Side-chain recognition between a minibinder and a UPF0102 protein

The target was the UPF0102 protein DDW89_05570 from Gammaproteobacteria.

Target sequence: MSGSGAQAEDIALEHLLGRGLQLITRNYRCRGGEIDLIMSDKQILVFIEVRHRTRTDFGTPEATVSHSKRRRLVLAARTYLYTHLMYAARPMRFDVLAIQGPLLERRIRWVQNAFASDE

Starting minibinder sequence: DKEFEEWYNSLSEKQRKRIEKYAKKFKPLFKKLDKKFGASRIGFYFVVLNFDEEELKAILKKLQ

Modelled complex:
Amino acid sequence: MSGSGAQAEDIALEHLLGRGLQLITRNYRCRGGEIDLIMSDKQILVFIEVRHRTRTDFGTPEATVSHSKRRRLVLAARTYLYTHLMYAARPMRFDVLAIQGPLLERRIRWVQNAFASDE
Amino acid sequence: DKEFEEWYNSLSEKQRKRIEKYAKKFKPLFKKLDKKFGASRIGFYFVVLNFDEEELKAILKKLQ
Repeated sequence: MSGSGAQAEDIALEHLLGRGLQLITRNYRCRGGEIDLIMSDKQILVFIEVRHRTRTDFGTPEATVSHSKRRRLVLAARTYLYTHLMYAARPMRFDVLAIQGPLLERRIRWVQNAFASDE
Repeated sequence: DKEFEEWYNSLSEKQRKRIEKYAKKFKPLFKKLDKKFGASRIGFYFVVLNFDEEELKAILKKLQ
């Protein structure tokens, strides 16, 4: 673990664990894509992108994920399911966990179903 | 069942057409997913939507 990116992921994980999700794995990487957190929400497999921006205006934490990043996340999720067939028939979703501001005074926005796999 | 109908109606026309095309063809895959992992019909349809035809064939082979 190094740098503020690792701290942001730890904050996101702690937040989601507190909301009742369970961790399956973190920092999953495959050819062509990465997933920050893979968790379960009861039977639902949740692929989570963590976003952190230190400075912003007074608006809501930015949770937008670019089209190219969505495609890479979808590719990584499909790869994970193909190699872990016990999960392949579960409902799944893509969430964004957005963190705004300094990590000690952060604001968190959790966006469930931030995008669909066919987008 | 009500949950199934709501889910199915939430799909795009493209997704429904894909299910209609491949769910019957890959019924043996559903049976293996059910037997090994307890997959529901909705769960099987996620697999049909998430993988192309060659990947579905490969998954079926892996489960044999």

All structures and changes in binding described here were computed rather than measured, and reflect how a structure prediction model judged each variant's interface.

In round 1, N50A in the binder's third helix ranked lower than the starting design. N50 had made a backbone hydrogen bond to target R78, whereas the variant could not be placed reliably on the target. Since alanine retains the backbone, the result suggested that the side chain also mattered. The starting design remained the running best.

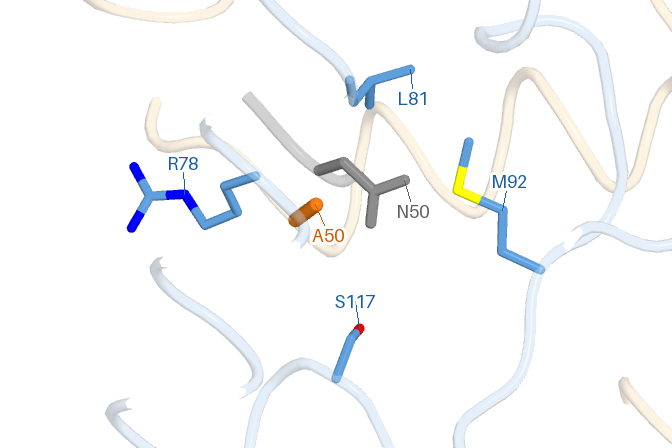
Binder mutation N50A is shown beside target R78, L81, M92 and S117, with the old side chain gray, the new one orange and the target residues blue. Each close-up shows one of several predicted models, with close polar atoms joined by dashes; a bond that most other predictions lack is treated as absent in the text.

Round 2 tried V47L+N50E in the same helix and ranked about level with the running best. Binder E50 kept the backbone hydrogen bond, lay against target R78 and M92, formed a salt bridge with R78 and hydrogen-bonded to S117. Binder L47 retained target A88 but gave up A89, and other contacts came and went elsewhere. The added polar bonds brought no net predicted gain, and neither mutation was kept.

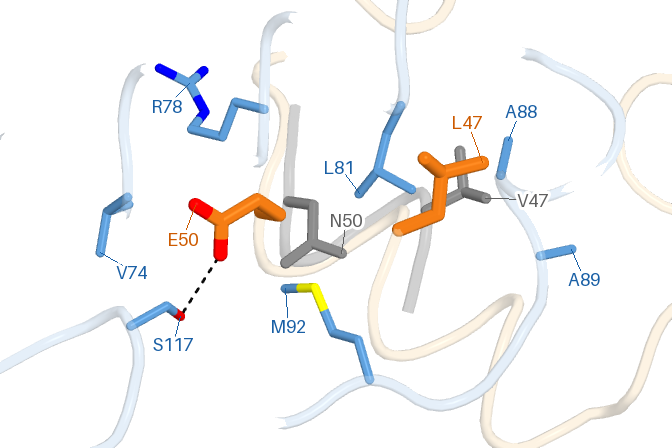
Binder mutations V47L+N50E are shown with target R78, A88, A89, M92 and S117.

G43V, also in the third helix, came out far behind in the prediction in round 3. The glycine had only grazed target A88 and A89, yet valine left the model without a dependable complex. The helix probably passed too close to the target here to admit a branched side chain.

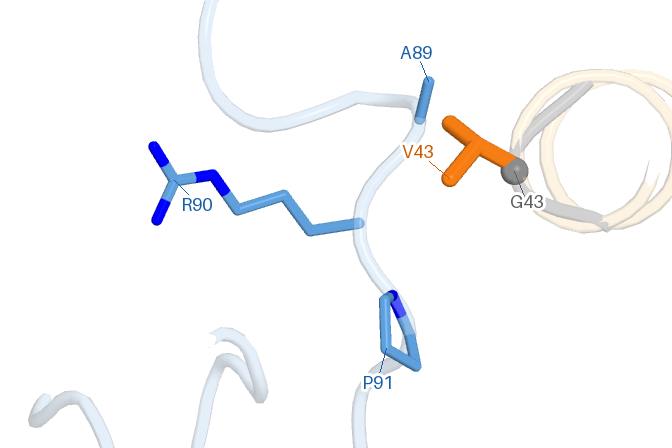
Binder mutation G43V is overlaid on the earlier design's pose beside target A89, R90 and P91.

Round 4 introduced V47I+A58F, which was expected to be a much weaker binder. Binder V47 had rested against target A88 and A89, and binder A58, in the fourth helix, against target Y82. The variant's placement was uncertain. Both mutations added bulk at existing contacts, so crowding was plausible, although neither could be singled out.

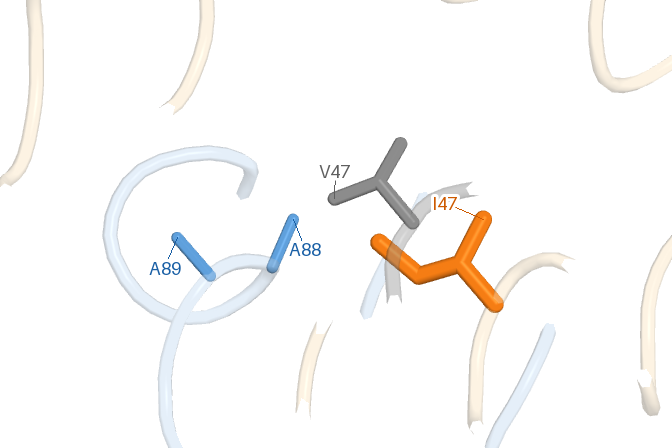
Binder mutation V47I appears beside target A88 and A89.

In round 5, the loop mutations S12D+F51I ranked far lower. Binder S12 had brushed target D118, and binder F51 had lain against target L81 and Y82. No convincing complex emerged for the variant. Aspartate may have been repelled by D118, or isoleucine may have been a poor substitute for a broad aromatic face.

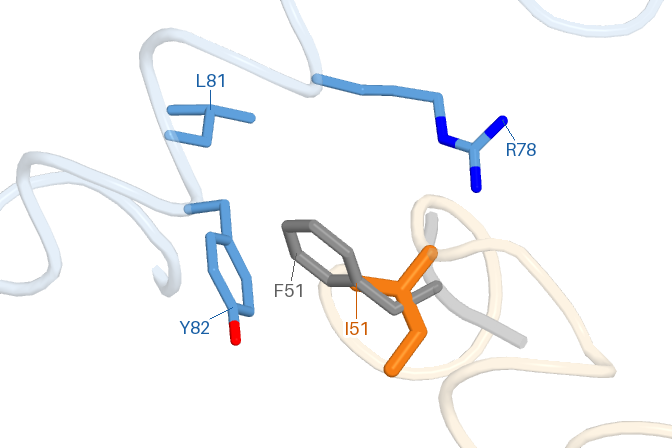
Binder mutation F51I is overlaid on the earlier design's pose beside target R78, L81 and Y82.

The prediction for round 6 put F37R+I59M far behind. Binder F37, in the second helix, had covered target L85 and M86, while binder I59, in the fourth, had met target Y82 and L85. The variant could not be docked with confidence. A charged arginine facing leucine and methionine was a likely liability, although its effect was not separated from that of I59M.

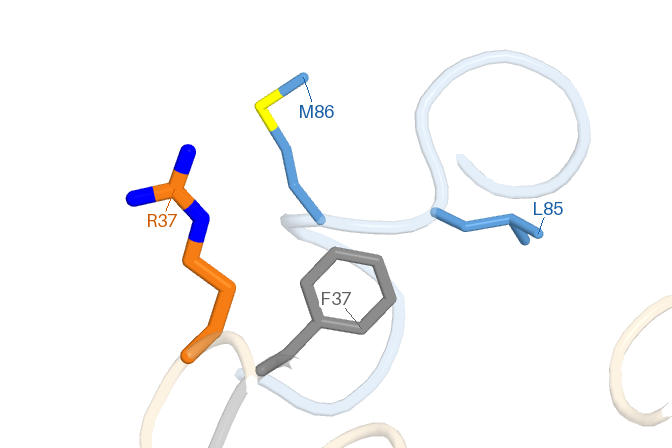
Binder mutation F37R is shown with target L85 and M86.

Round 7 changed neighbors in the fourth helix, A58H+I59A, and ranked lower. Both original residues had touched target Y82, with the isoleucine also reaching target L85, but the new contacts were too uncertain to read. Alanine may have left this hydrophobic surface uncovered, or the larger, polar histidine may have fitted poorly.

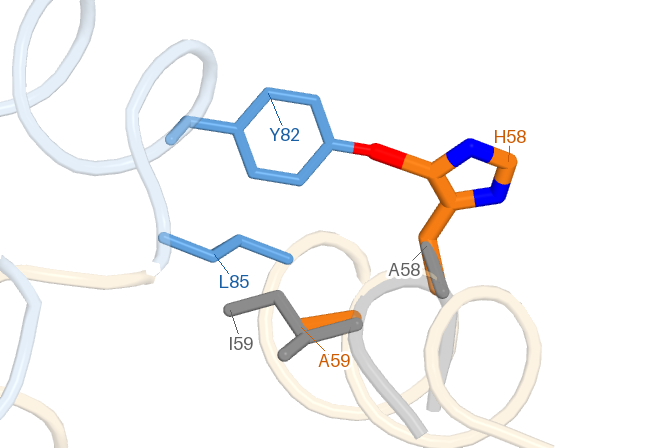
Binder mutations A58H+I59A appear with target Y82 and L85.

I59K alone, in round 8, was predicted to bind much more weakly. With lysine in place of the isoleucine that had rested on target Y82 and L85, the model no longer settled on a binding arrangement. This single mutation pointed to a need for nonpolar character at position 59, presumably because burying a charge there would cost it its surrounding water.

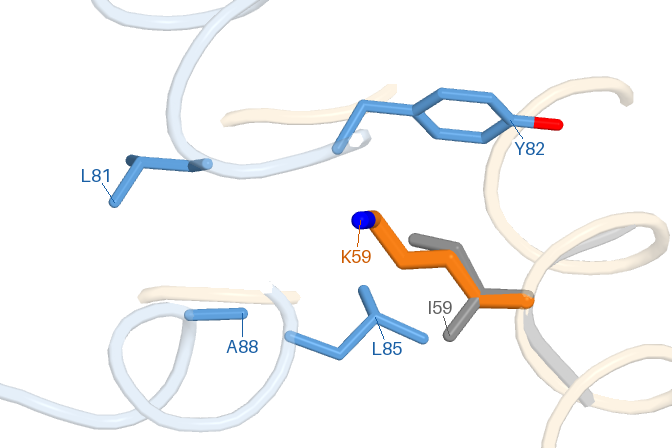
Binder mutation I59K is overlaid on the earlier design's pose among target L81, Y82, L85 and A88.

In round 9, F46L+V47A shortened adjacent side chains of the third helix and came out behind in the prediction. Binder F46 had leaned on target R90 and P91, and binder V47 on target A88 and A89. The variant had no reliable placement, perhaps because too much contact surface had been removed. The starting design was still the running best.

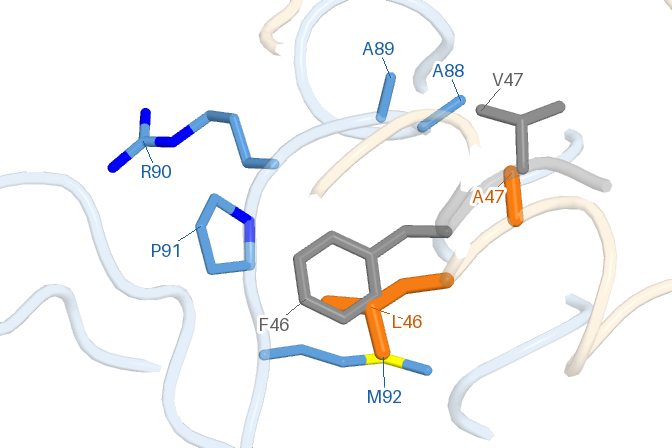
Binder mutations F46L+V47A are shown with target A88, A89, R90, P91 and M92.

Round 10 introduced F37Y+F46Q, which ranked higher and became the running best. Binder Y37 preserved the aromatic contact with target L85 and M86. Binder Q46 only skimmed target R90, P91 and M92, where phenylalanine had pressed against R90 and P91, and binder K62 lost its hydrogen bond to the backbone of target Y82. These contacts did not explain the gain, which belonged to the pair jointly.

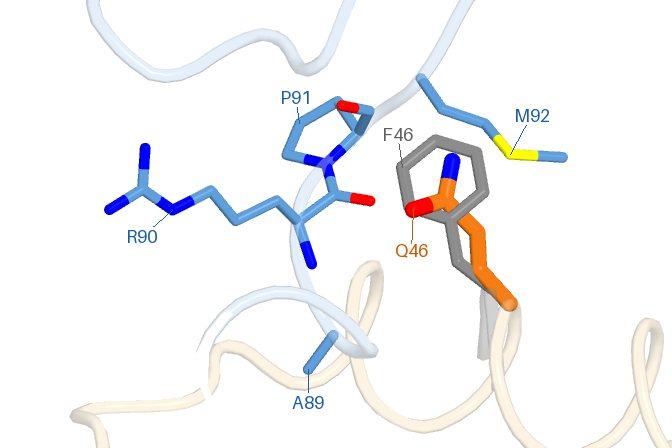
Binder mutation F46Q appears with target A89, R90, P91 and M92.

I59T+L63T, in the fourth helix, was expected to be a weaker binder than the new running best in round 11. Binder T59 kept target L85 but no longer reached Y82, and binder T63 made only glancing contact with L85, which leucine had covered. Threonine is shorter and more polar than either original residue and appeared to shield this hydrophobic patch less well. The pair was dropped.

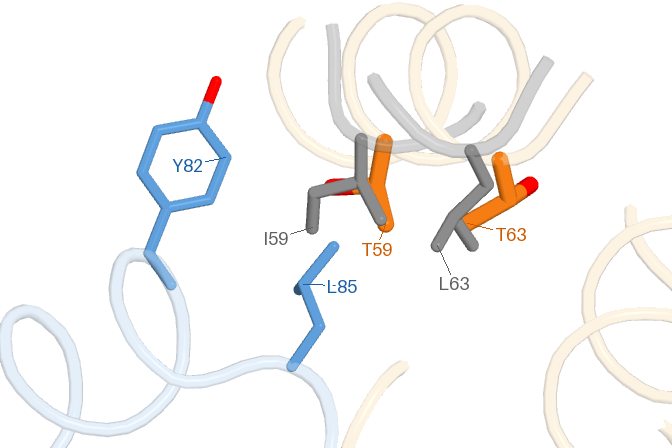
Binder mutations I59T+L63T are shown beside target Y82 and L85.

In round 12, E55Q in the fourth helix ranked far higher. Binder E55 had formed a salt bridge with target R78 in the starting design, but in the running best it lay against target Y82, as did the glutamine that replaced it. The differences appeared elsewhere: binder Q46 gained a hydrogen bond to the backbone of target R90, and binder N50 settled against target R78 and hydrogen-bonded to it. A neutral amide may have been easier to hold beside an aromatic ring than a carboxylate, letting neighboring residues seat better. E55Q was carried forward.

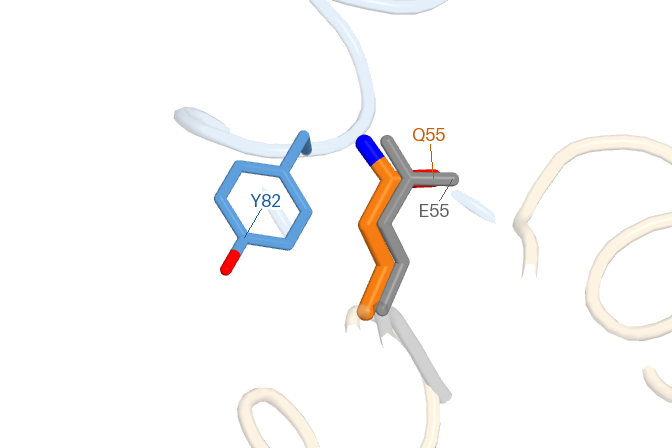
Binder mutation E55Q is shown beside target Y82.

Round 13 restored the original phenylalanines with Y37F+Q46F and ranked far lower. Binder position 37 still touched target L85 and M86, while F46 traded the hydrogen bond to the backbone of target R90 for nonpolar contact with R90 and P91. Binder N50 fell back to a backbone hydrogen bond with target R78, although binder F51 and A58 gained contacts. The reversal supported keeping Y37 and Q46 as a pair, possibly because glutamine can satisfy a target backbone group that phenylalanine cannot.

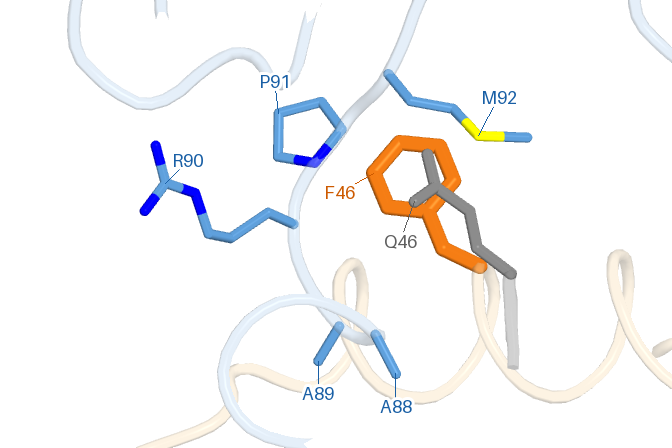
Binder mutation Q46F appears with target A88, A89, R90, P91 and M92.

With V47M+I59W, round 14 came out far behind in the prediction. Binder M47 kept target A88 but lost A89, and binder W59 reached target A88 in addition to Y82 and L85. The hydrogen bond from binder Q46 moved from the backbone of target R90 to that of M92, and binder L33 and S40 picked up target A89. The larger side chains may have strained the fit, but the contacts showed no clear cause.

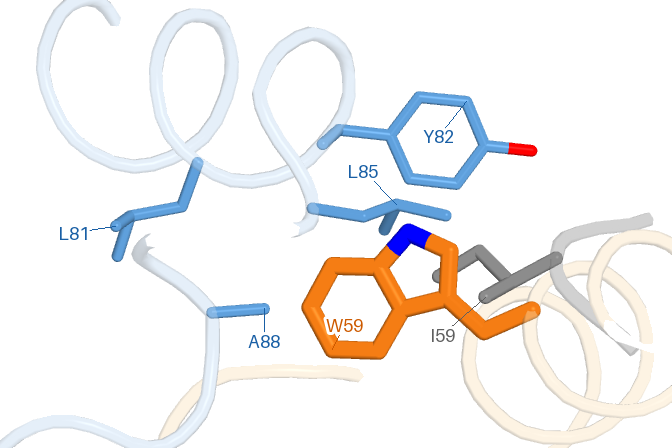
Binder mutation I59W is shown among target L81, Y82, L85 and A88.

Round 15 brought G43A+N50L to the third helix, giving what was expected to be a stronger binder. Where glycine had scarcely met the target, binder A43 nestled against target A89, R90 and P91. Binder L50 exchanged asparagine's hydrogen bond to target R78 for a backbone one and lay against both R78 and M92. Binder L33 and A39 gained target A89 as V47 lost it, binder Q46 switched its hydrogen bond to the backbone of target M92, and binder Q55 left target Y82. Modest additions of nonpolar surface seemed to fill available space, though the credit could not be divided. Both mutations entered the running best.

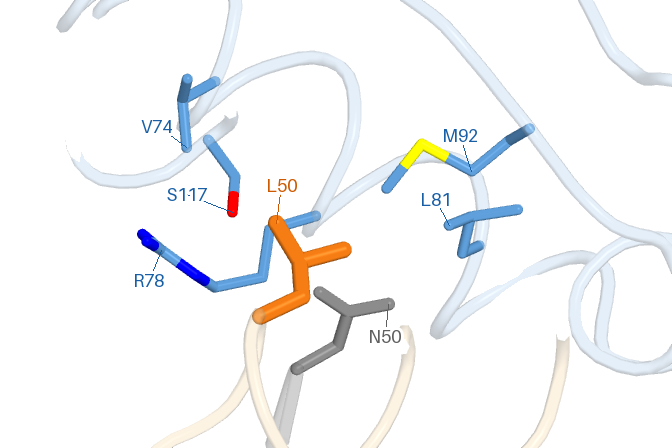
Binder mutation N50L appears with target V74, R78, L81, M92 and S117.

F51Y+I59M left the ranking essentially unchanged in round 16. Binder F51 had by then been resting on target R78 and Y82; tyrosine stayed against R78 and hydrogen-bonded to the backbone of both residues. Binder M59 met target Y82 and L85 as isoleucine had, while binder L33 lost target A89. The pair preserved an aromatic ring and a medium-sized nonpolar chain, which may explain why it was tolerated, but it was not adopted.

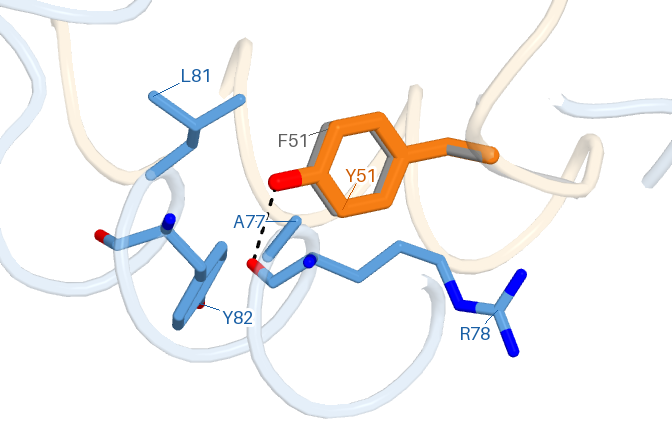
Binder mutation F51Y is shown with target A77, R78, L81 and Y82.

In round 17, the loop mutation F51L was predicted to weaken binding greatly. Leucine retained target R78 but lost Y82, and binder K62 came away from target Y82 and L85. Together with the isoleucine and tyrosine variants, this suggested that position 51 needed the reach and flat face of a ring, and that hydrophobicity alone was insufficient.

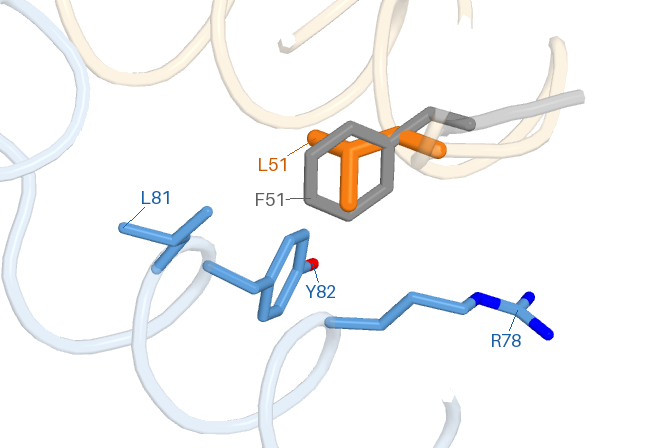
Binder mutation F51L appears beside target R78, L81 and Y82.

Round 18 paired mutations in the second and fourth helices, L33M+L63H, and ranked far lower. Binder M33 still lay against target A88 and A89, and binder H63 against target L85, although binder K62 lost L85 and Y37 gained A89. Such small shifts hardly accounted for the size of the drop. A polar histidine may have suited L85 less well than leucine did.

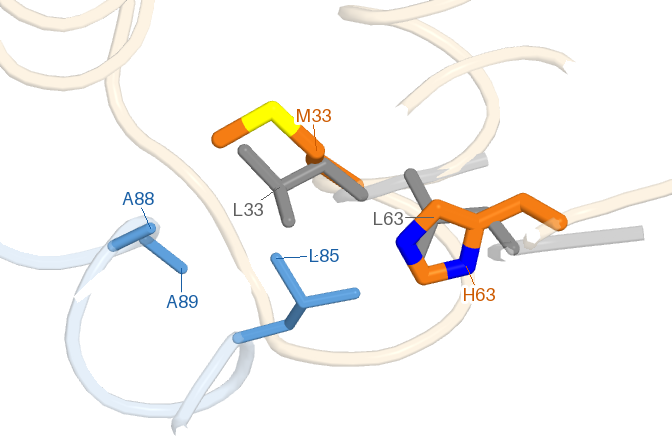
Binder mutations L33M+L63H are shown with target L85, A88 and A89.

In round 19, L33Y+L50I fell far behind in the prediction. Binder L33 had adjoined target A88 and A89, and binder L50 had spanned target R78 and M92, but the variant yielded no trustworthy complex. Tyrosine may have been too large for its site, or isoleucine, which branches next to the backbone, may have fitted the helix and target poorly. Neither was kept.

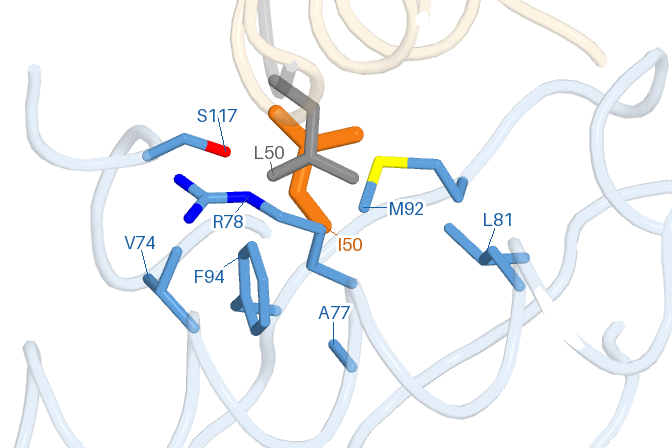
Binder mutation L50I appears among target V74, R78, L81, M92 and F94.

The best design overall was that of round 15, which carried F37Y+G43A+F46Q+N50L+E55Q. It ranked far higher than the starting design, and its interface was predicted with confidence.

Final minibinder sequence: DKEFEEWYNSLSEKQRKRIEKYAKKFKPLFKKLDKKYGASRIAFYQVVLLFDEEQLKAILKKLQ

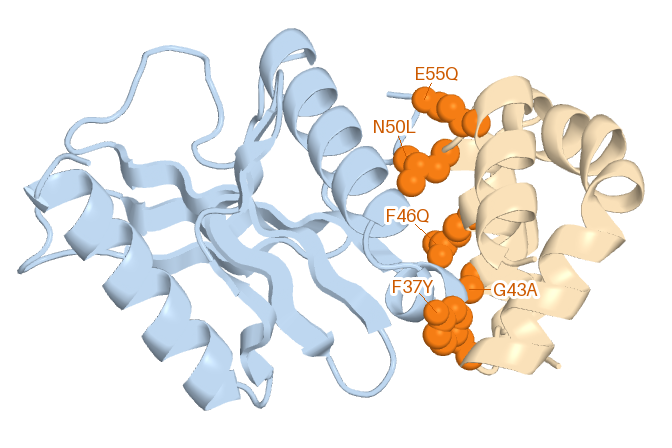
The whole final complex is shown with the target pale blue, the binder pale orange and the side chains that differ from the start as orange spheres.

The predictions favored a binder that covered the target's helical surface at Y82, L85 and M86 with well-fitted hydrophobic side chains. On the binder, this meant aromatic rings at 51 and 37, isoleucine or perhaps methionine at 59, leucine at 63 and alanine at 58. Nearby, neutral glutamine was strongly preferred to glutamate at 55. Against target A88 through M92, the favored binder residues were leucine at 33, valine at 47, a small alanine at 43 and a glutamine at 46 able to hydrogen-bond to the target backbone, while leucine at 50 bridged target R78 and M92. The gains from Y37 with Q46, and from A43 with L50, were established only as pairs.

The clearest things to avoid, each disfavored in the predictions as a single mutation, were valine at binder position 43, alanine at 50, leucine at 51 and lysine at 59. Paired mutations argued more tentatively against arginine at 37, polar residues at 63, and extra bulk at 33, 47, 58 or 59. Additional contacts and hydrogen bonds did not by themselves ensure stronger predicted binding, which appeared to depend more on matching each side chain's size, shape and polarity to its site.